# A nanobody against the nucleoid-associated protein ENW10_11795

Our starting design is a nanobody of 113 residues, which sits against a patch of helix, strand and loop on the bacterial nucleoid-associated protein ENW10_11795. Every structure and binding outcome here comes from computational prediction, and none is a measurement.

The target sequence, possibly a single domain, is: MPVADIDLSALLKQAQALQEQFKRMQEEAASKTVEAQSGGGMVRVTADGSMRIRKIEIDPMLIGANDKAMLEDLIVVAVNDALARAQSLVTEQLGRLGPLAGLKLPGFGD

The nanobody starts as: QVQLVESGGGLVQPGRSLRLSCAASGYTSSIRLTAWYRQAPGKQRELVASITSSGNANYADSVKGRFTISRDNGKNTVYLQMNSLKPEDTAVYYCNVAPHDYWGQGTQVTVSS

Predicted complex (target, then binder):
């Protein structure tokens, strides 16, 4: 289809619809959670798709170990794993938009 | 990567003792906590004892006073000395290291007349 025949109003509406779908996807991802753990479950972390930590749970036996540096290391590992899982959640949501997100529009981007 | 090999399990009579070993290899300098877990048939895996890289030990209430966790000065092997064994201690015992969770294959402990 020649570029001169493109209806710019229709193209703008298509772009606006895609933008709204993307915003809805982000909001849906933010409402979903993932969990990760370290130390066999002695630290458990919950994160959401907006990349926020919702909850950290620490087993009392780990507190009784009285080793601050070790506790910190276990927390760091669990938090990073939870955030990686949250990022995978977002990537999966983007995959559900994949055909629309990857659509090349006539005349767009050369 | 860390590899763990448990050993020392077996069949023993109530009141006897066993000593489990957990030998670690690979990137062992990353280990901050070593723990023993156990899982009996039909039950959830439970924490039994743990020892930090600095040597601080902790125990589940069910094994306090009977089990002792210790570490070789070379830092590559952690032991679980299990005294006064009871039929309720029958389980597969697993070694775990943290913060990057690696698990051994497990060793069977059976306490039976």
């Amino acid at each position: 289809m020649p570029v001169a025949d493109i209806d710019l109003s229709a193209l703008l509406k298509q772009a606006q619809a895609l933008q709204e779908q993307f915003k809805r996807m982000q909001e849906e991802a933010a409402s979903k959670t993932v969990e990760a753990q370290s130390g066999g479950g002695m630290v458990r972390v919950t994160a959401d798709g907006s990349m926020r930590i919702r909850k950290i749970e620490i087993d009392p036996m780990l507190i009784g170990a009285n080793d601050k540096a070790m506790l910190e290391d276990l927390i760091v590992v669990a938090v990073n794993d939870a955030l990686a899982r949250a990022q995978s959640l977002v990537t999966e949501q983007l995959g559900r938009l994949g055909p629309l997100a990857g659509l090349k529009l006539p005349g767009f981007g050369d | 990567q860390v590899q763990l090999v448990e050993s020392g399990g077996g069949l023993v009579q109530p009141g006897r003792s066993l000593r489990l070993s957990c030998a670690a290899s690979g990137y062992t300098s990353s280990i901050r906590l070593t723990a023993w877990y156990r899982q009996a048939p039909g039950k959830q895996r439970e924490l039994v004892a743990s020892i930090t890289s600095s040597g601080n030990a902790n125990y589940a209430d069910s094994v306090k006073g009977r089990f002792t966790i210790s570490r070789d000065n070379g830092k590559n092997t952690v032991y679980l000395q299990m005294n006064s064994l009871k039929p309720e201690d029958t389980a597969v015992y697993y070694c775990n290291v943290a913060p990057h969770d690696y698990w051994g294959q497990g060793t069977q402990v059976t306490v039976s007349s």

Numbering runs sequentially along each chain, without an antibody numbering scheme.

The binder's CDR1 lies over the target's Met42, Met70 and Asp73, while CDR2 reaches Met61, Gly64 and Ala65. CDR3 rests against the helix bearing Asp73, Leu74 and Val77, and also meets the loop at Gly39 and Gly40. The framework joins in, with Tyr37 and Trp103 at that loop and Leu47 against Met42 and Met61.

We compare each variant with the baseline, meaning the best design so far.

## R32D

We begin in CDR1, where Arg32 lies against the target's Ala69 and Met70 and forms a salt bridge with Asp73. With R32D, the binder likely ranks below the baseline. The variant has no reliable placement on the target. Trading a salt bridge for a possible repulsion may be costly with the rest of the interface as it stands.

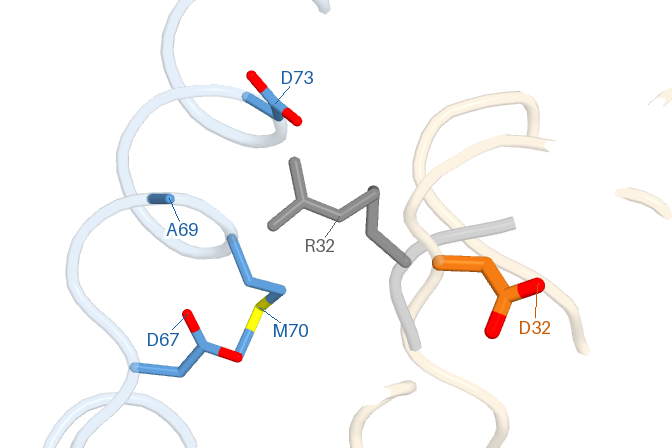
R32D overlaid on the earlier pose, with the old side chain gray, the new one orange, and the target's Asp67, Ala69, Met70 and Asp73 blue. The close-ups each come from a single predicted structure, whose polar contacts are dashed; the text follows the consensus of the predictions, so the two can differ.

## D101Q

In CDR3, Asp101 sits against the target's Ser38 and Gly39 and hydrogen bonds to the backbone of Gly39 and Gly40. Taken on its own, D101Q appears to disfavor binding in the prediction. No dependable pose emerges. Glycines leave their backbone exposed, and a short carboxylate may suit it better than a longer, neutral amide.

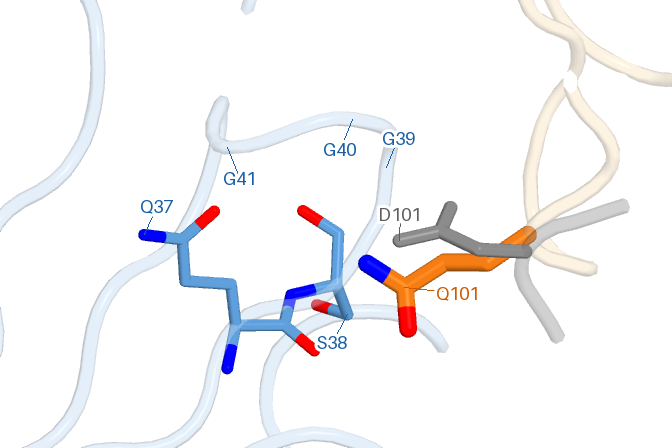
D101Q beside the target's Gln37 through Gly41.

## L33F and P99D

Leu33 in CDR1 touches the target's Met42 and Met70, and Pro99 in CDR3 touches Asp73, Leu74 and Val77. The binder with L33F and P99D is predicted to underperform the baseline. Its position is uncertain. Phenylalanine could crowd the methionines, or aspartate could be unwelcome beside Asp73, and we cannot separate the two.

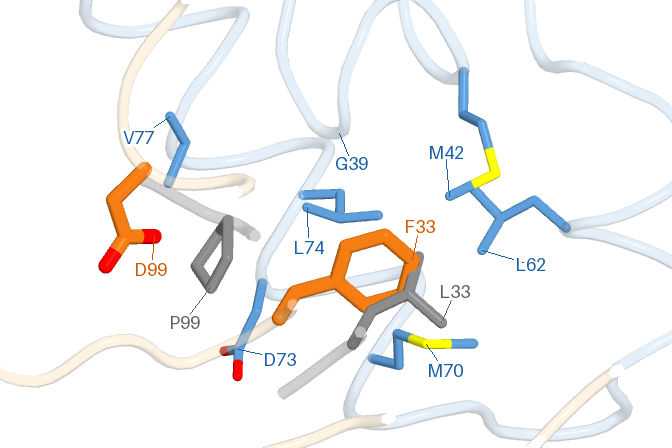
L33F and P99D near the target's Met42, Met70, Asp73, Leu74 and Val77.

## R32K, T34A and N58Y

Arg32 pairs with the target's Asp73, while its CDR1 neighbor Thr34 has no steady contact. Asn58 in CDR2 touches Met61 and hydrogen bonds to the Gly64 backbone. Against the target, R32K, T34A and N58Y make for a worse predicted binder. The complex is too uncertain to explain why, but keeping a positive charge at position 32 is not enough in this combination.

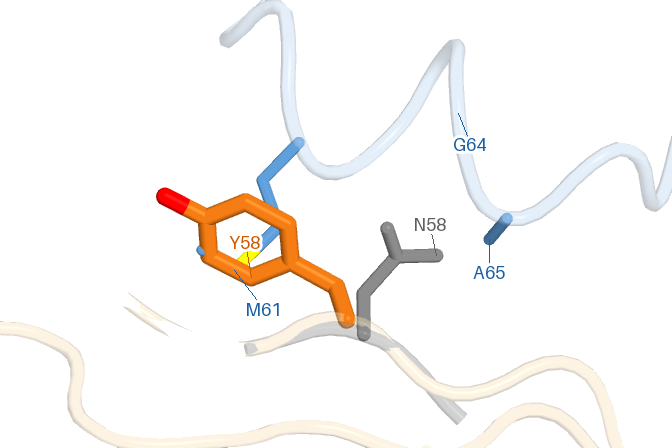
N58Y overlaid on the earlier pose, by the target's Met61, Gly64 and Ala65.

## P99N

The binder is changed by P99N alone, removing the ring that rests on the target's Asp73, Leu74 and Val77. What follows for predicted binding is impairment, and the placement becomes unreliable. Proline offers a compact nonpolar surface and restrains the backbone of this short loop. Asparagine probably supplies neither.

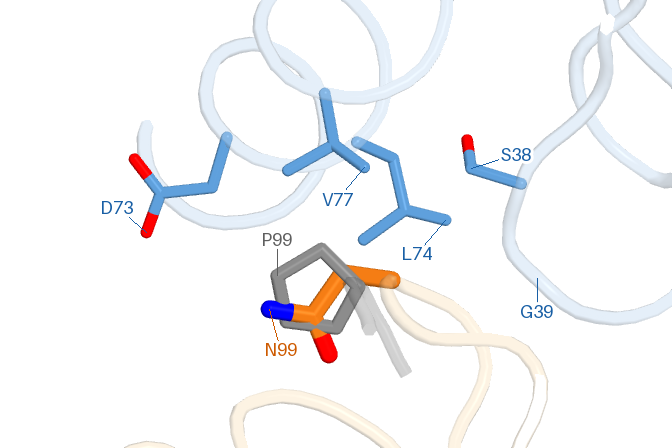
P99N overlaid on the earlier pose, near the target's Asp73, Leu74 and Val77.

## D101E

Back at the target's glycine loop, D101E lengthens the backbone-binding Asp101 by one methylene. Relative to the baseline, the modelled interaction is weaker, with no well-defined pose. Since the charge is preserved, we can infer that reach and geometry matter here.

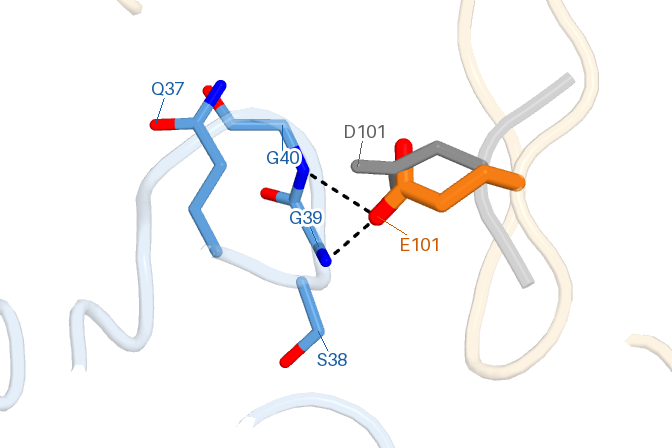
D101E beside the target's Gln37, Ser38, Gly39 and Gly40.

## S54K

Ser54 in CDR2 only grazes Asp67, in a loop of the target. With S54K, the binder likely ranks above the baseline. The lysine lies along Asp67 and forms a salt bridge with it, so added reach and complementary charge plausibly explain the gain. We carry S54K forward.

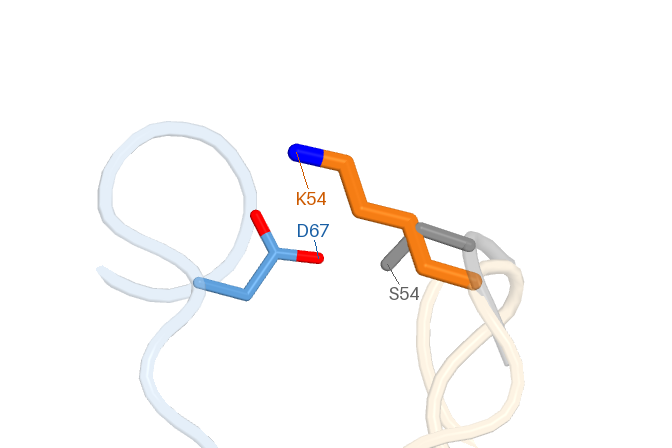
S54K next to the target's Asp67.

## P99K

Now a lysine replaces Pro99, against the target's Asp73, Leu74 and Val77. By itself, P99K appears to disfavor predicted binding strongly. The binder finds no convincing position. A possible pairing with Asp73 seemingly cannot make up for proline's shape and rigidity.

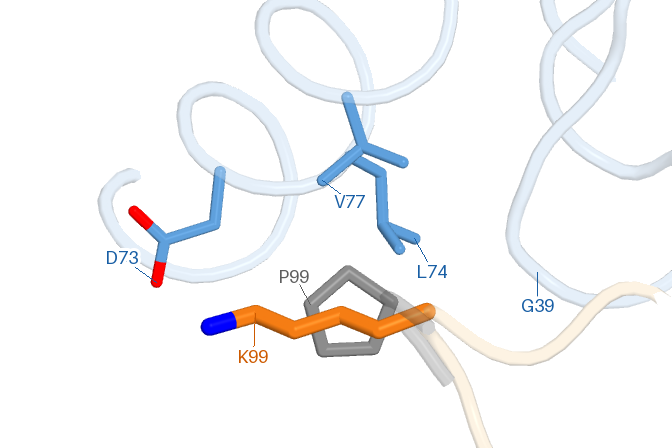
P99K near the target's Gly39, Asp73, Leu74 and Val77.

## R32N, S50Y and N58T

In this baseline, Arg32 contacts the target's Met70 and Asp73. In CDR2, Ser50 skims Met42 and Met61, and Asn58 touches Met61. The binder with R32N, S50Y and N58T is expected to outbind the baseline.

Asn32 hydrogen bonds to Asp73, and Thr58 keeps the Met61 contact. Tyr50 spreads across Met42, Met61, Leu62 and Ala65 and hydrogen bonds to the Met61 backbone. Elsewhere, the binder's Thr52 gains Met70 and Ala60 gains Met61, while Asn56 loses its bond to Ala65 and Pro99 leaves Asp73. Fuller coverage of the nonpolar patch may help, though no edit is isolated. All three enter the baseline.

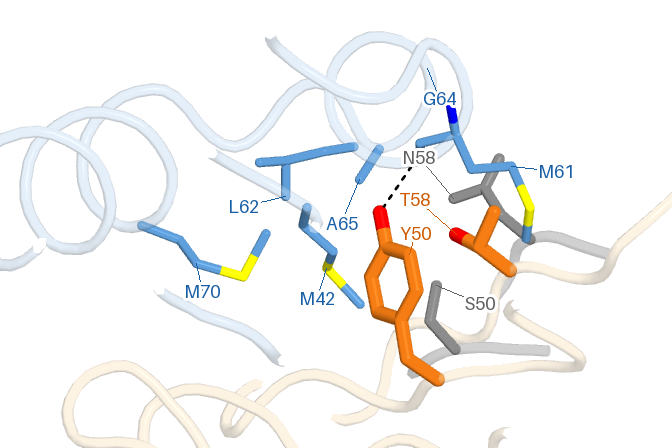
S50Y and N58T among the target's Met42, Met61, Leu62, Gly64, Ala65 and Met70.

## A98M and P99D

In CDR3, Ala98 touches the target's Leu74, and Pro99 touches Leu74 and Val77. Together, A98M and P99D make for a far worse binder in the prediction. There is no trustworthy pose to inspect. Extra bulk, a charge against nonpolar residues and the loss of proline could each contribute.

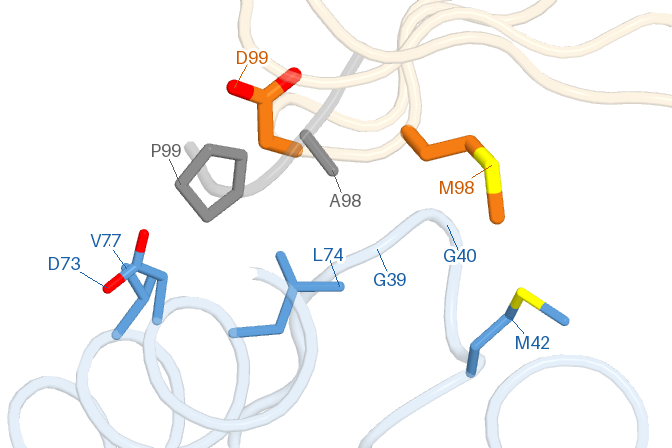
A98M and P99D near the target's Met42, Asp73, Leu74 and Val77.

## T52R

Next comes T52R, at a CDR2 threonine resting on the target's Met70. What follows is a large predicted impairment. Arg52 keeps Met70 and forms a salt bridge with Asp67, while the binder's Thr58 gains Ala65 and Asn96 bonds to the Gly40 backbone. But Lys54 loses its own bridge to Asp67, and Tyr50 loses Ala65 and its Met61 hydrogen bond. The long arginine seems to compete with Lys54 and unsettle its neighbors, so a new salt bridge need not be a net gain.

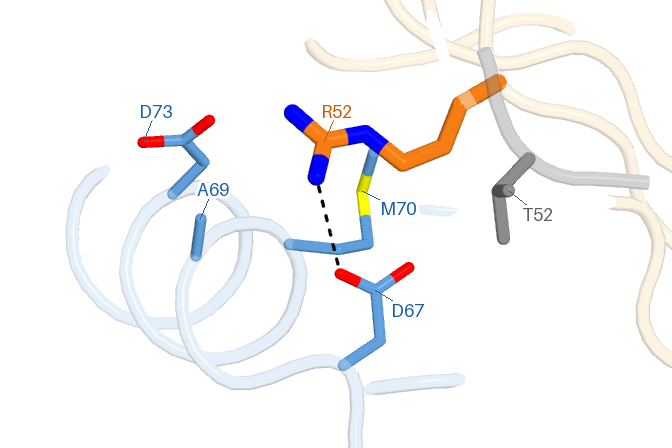
T52R by the target's Asp67, Ala69, Met70 and Asp73.

## A98M

Here A98M stands alone, enlarging the alanine that meets the target's Leu74. Relative to the baseline, it makes the computed interaction much weaker, and the placement is unresolved. Methionine is nonpolar too, so lack of room is the likely problem. This edit could by itself account for the earlier result with P99D.

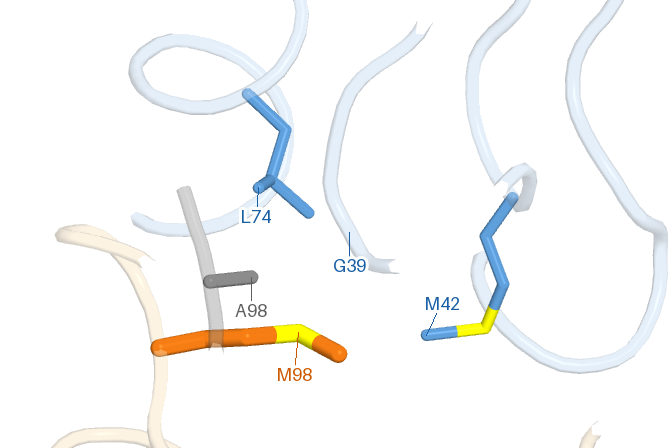
A98M near the target's Gly39, Met42 and Leu74.

## N32I, N96Q and D101H

Asn32 hydrogen bonds to the target's Asp73. In CDR3, Asn96 brushes Gly39 and Gly40, whose backbone Asp101 holds. With N32I, N96Q and D101H, the binder likely ranks below the baseline.

Ile32 makes only glancing contact with Met70, Asp73 and Leu74. Gln96 settles against both glycines and bonds to Gly40, while His101 shifts to the Gln37 backbone. The binder's Tyr50 trades Ala65 for Met70, Lys54 loses its salt bridge, and Ala98 leaves Leu74. Losing Asp101's hold is a plausible cause, given the single edits there.

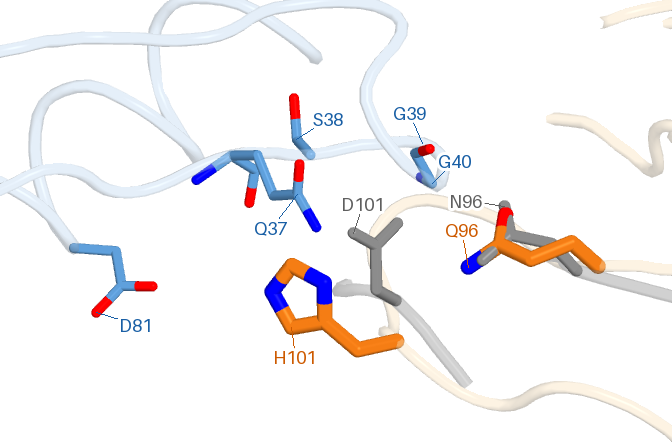
D101H and N96Q beside the target's Gln37 through Gly40, and Asp81.

## T52R and Y59W

Both positions are in CDR2, where Thr52 contacts the target's Met70 and Tyr59 just reaches Met61. Taken together, T52R and Y59W appear to disfavor predicted binding heavily. No credible pose results. T52R alone is already costly, so we learn little about tryptophan.

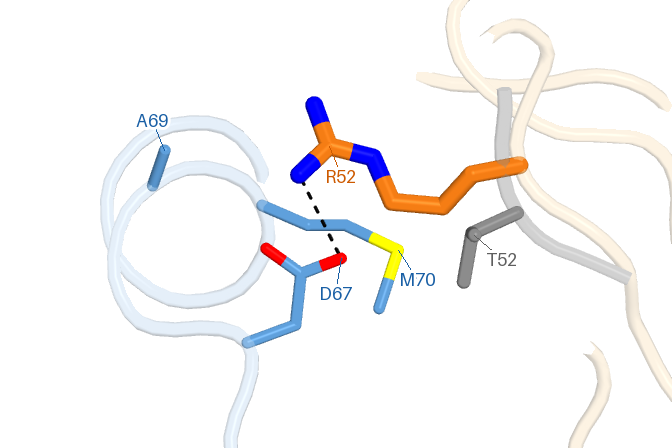
T52R near the target's Asp67, Ala69 and Met70.

## Y59L and D101K

Tyr59 has only its faint contact with the target's Met61, whereas Asp101 bonds to the glycine loop. The binder with Y59L and D101K is predicted to underperform the baseline by a wide margin, and its position is ill defined. Lysine cannot accept hydrogen bonds as aspartate does, which makes it the likelier cause, though Leu59 is untested alone.

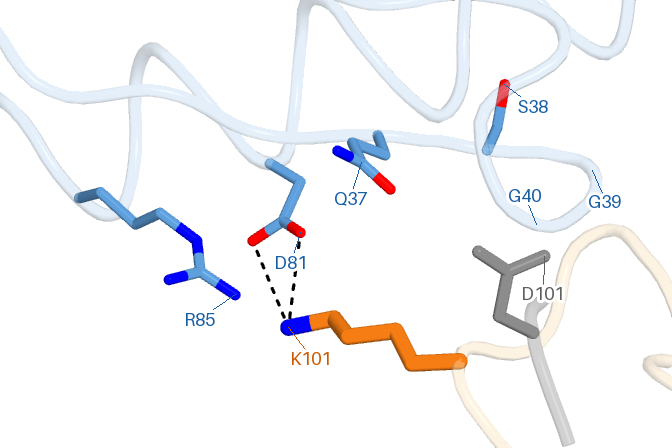
D101K with the target's Gln37 through Gly40, Asp81 and Arg85.

## N32D and Y50V

Asn32 bonds to the target's Asp73, and Tyr50 covers Met42, Met61, Leu62 and Ala65, with a bond to the Met61 backbone. Against the target, N32D and Y50V make for a better predicted binder.

Asp32 merely grazes Met70, and Val50 keeps Met42 and Met61. The binder's Thr52 moves from Met70 to a hydrogen bond with Asp67, and Asn56 regains the Ala65 backbone. Lys54 loses its salt bridge, and Ala60 leaves Met61. Perhaps the smaller valine lets CDR2 settle differently, though we cannot credit either edit alone. Notice that aspartate at position 32, unfavorable in the starting design, is accommodated here. Both edits are carried forward.

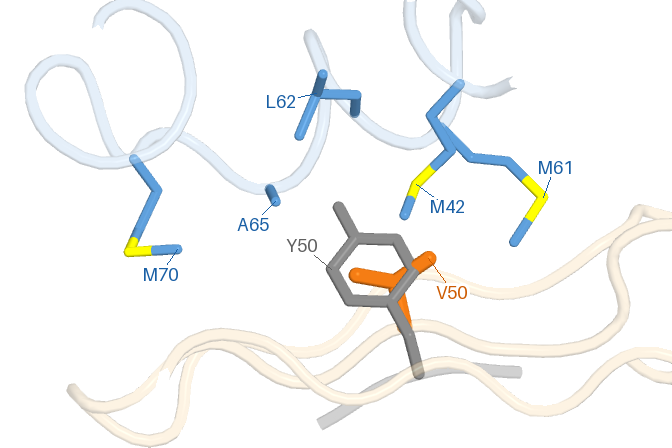
Y50V among the target's Met42, Met61, Leu62, Ala65 and Met70.

## D32A and P99M

The binder is changed by D32A and P99M, where Asp32 skims the target's Met70 and Pro99 again touches Asp73, Leu74 and Val77. Predicted binding suffers a large impairment.

Ala32 rests on Met70, and Met99 keeps the proline's partners. However, the binder's Ala98 loses Leu74, and Asp101 gives up Ser38 and its Gly39 bond for Gln37, while Asn96 bonds to Gly40. This rearrangement suggests that proline holds CDR3 in shape, although D32A may share the cost.

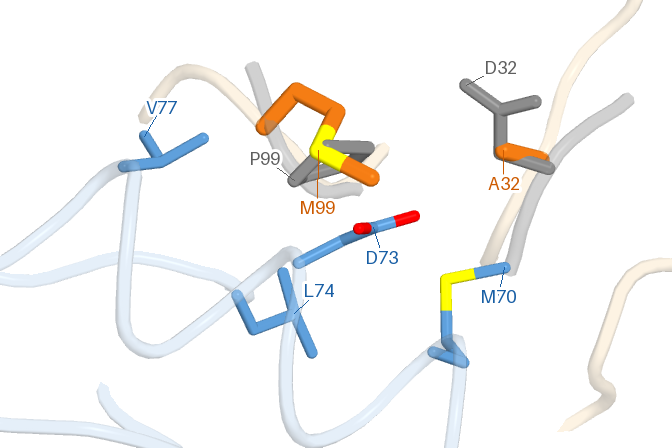
P99M and D32A by the target's Met70, Asp73, Leu74 and Val77.

## N56F, T58I and Y59H

In CDR2, Asn56 now hydrogen bonds to the backbone of the target's Ala65 and Asn66. Thr58 bonds to the Met61 backbone and touches Met61, Gly64 and Ala65, while Tyr59 remains peripheral. Relative to the baseline, N56F, T58I and Y59H make the modelled interaction far weaker.

Phe56 only brushes Ala65 and Asp67, Ile58 keeps the contacts without the hydrogen bond, and His59 still just grazes Met61. The binder's Thr52 and Lys54 both lose Asp67, and Asp32 comes close to the like-charged Asp73. This stretch of target backbone probably needs polar partners.

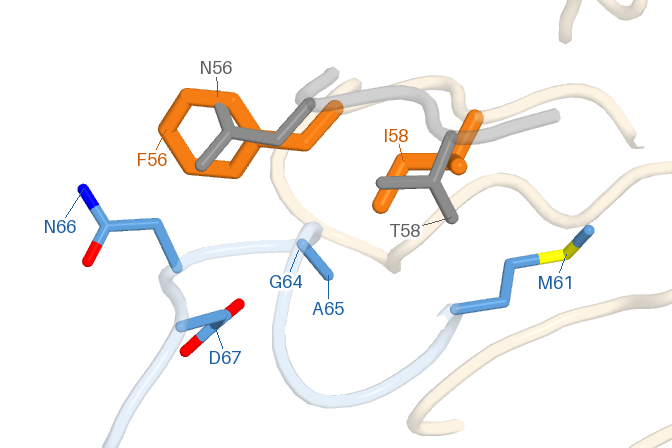
T58I and N56F along the target's Met61 and Gly64 through Asp67.

## D32K, K54S and H100Y

Asp32 lightly contacts the target's Met70, Lys54 lies against Asp67, and His100 in CDR3 skims Val77. With D32K, K54S and H100Y, the binder likely ranks alongside the baseline, which we keep.

Lys32 grazes Met70 and Asp73 without a salt bridge, Ser54 hydrogen bonds to Asp67, and Tyr100 rests on Val77. The binder's Pro99 gains a backbone bond to Ser38, and Thr58 no longer nestles against Met61. These positions may be tolerant, or gains and losses may cancel.

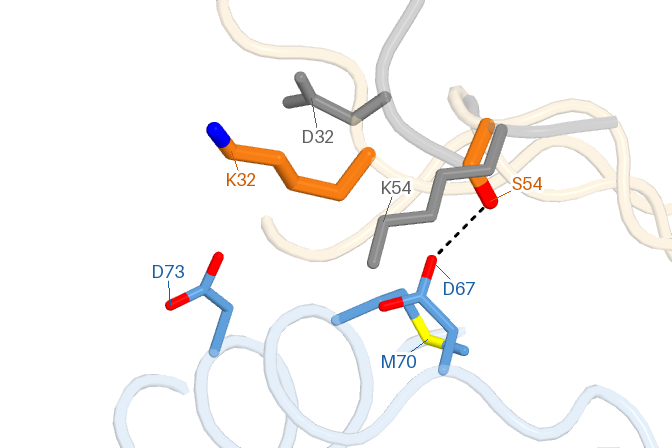
K54S and D32K near the target's Asp67, Met70 and Asp73.

## The resulting design

The best design overall is the variant that adds N32D and Y50V: QVQLVESGGGLVQPGRSLRLSCAASGYTSSIDLTAWYRQAPGKQRELVAVITSKGNATYADSVKGRFTISRDNGKNTVYLQMNSLKPEDTAVYYCNVAPHDYWGQGTQVTVSS

It differs from the start by R32D, S50V, S54K and N58T. It is predicted to bind far better than the starting design, with moderate confidence in the interface.

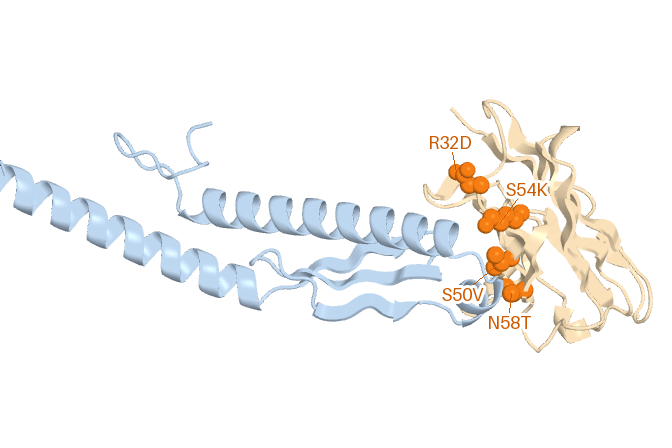
The final complex, with the target pale blue, the binder pale orange, and side chains that differ from the start as orange spheres.

## What this target wants

The predictions favor leaving the CDR3 core intact: a small Ala98 against the target's Leu74, a rigid Pro99 against the helix, and a short Asp101 at the Gly39 and Gly40 backbone. The framework's Tyr37 and Trp103 also meet that loop, though neither is varied here.

Over the target's Met42, Met61 and Met70, the favored design places aliphatic side chains, namely Leu33, Leu47 and Val50. Along Met61 to Asp67, it uses small polar ones, with Thr52, Asn56 and Thr58 supplying hydrogen bonds. Lys54 improves predicted binding when introduced, but its salt bridge does not persist. Position 32 likewise depends on its surroundings and need not pair with Asp73.

The predictions argue against enlarging Ala98, replacing Pro99 or Asp101, putting arginine at position 52, or making positions 56 and 58 nonpolar together. They favor compact side chains that fit the target while preserving their neighbors' contacts.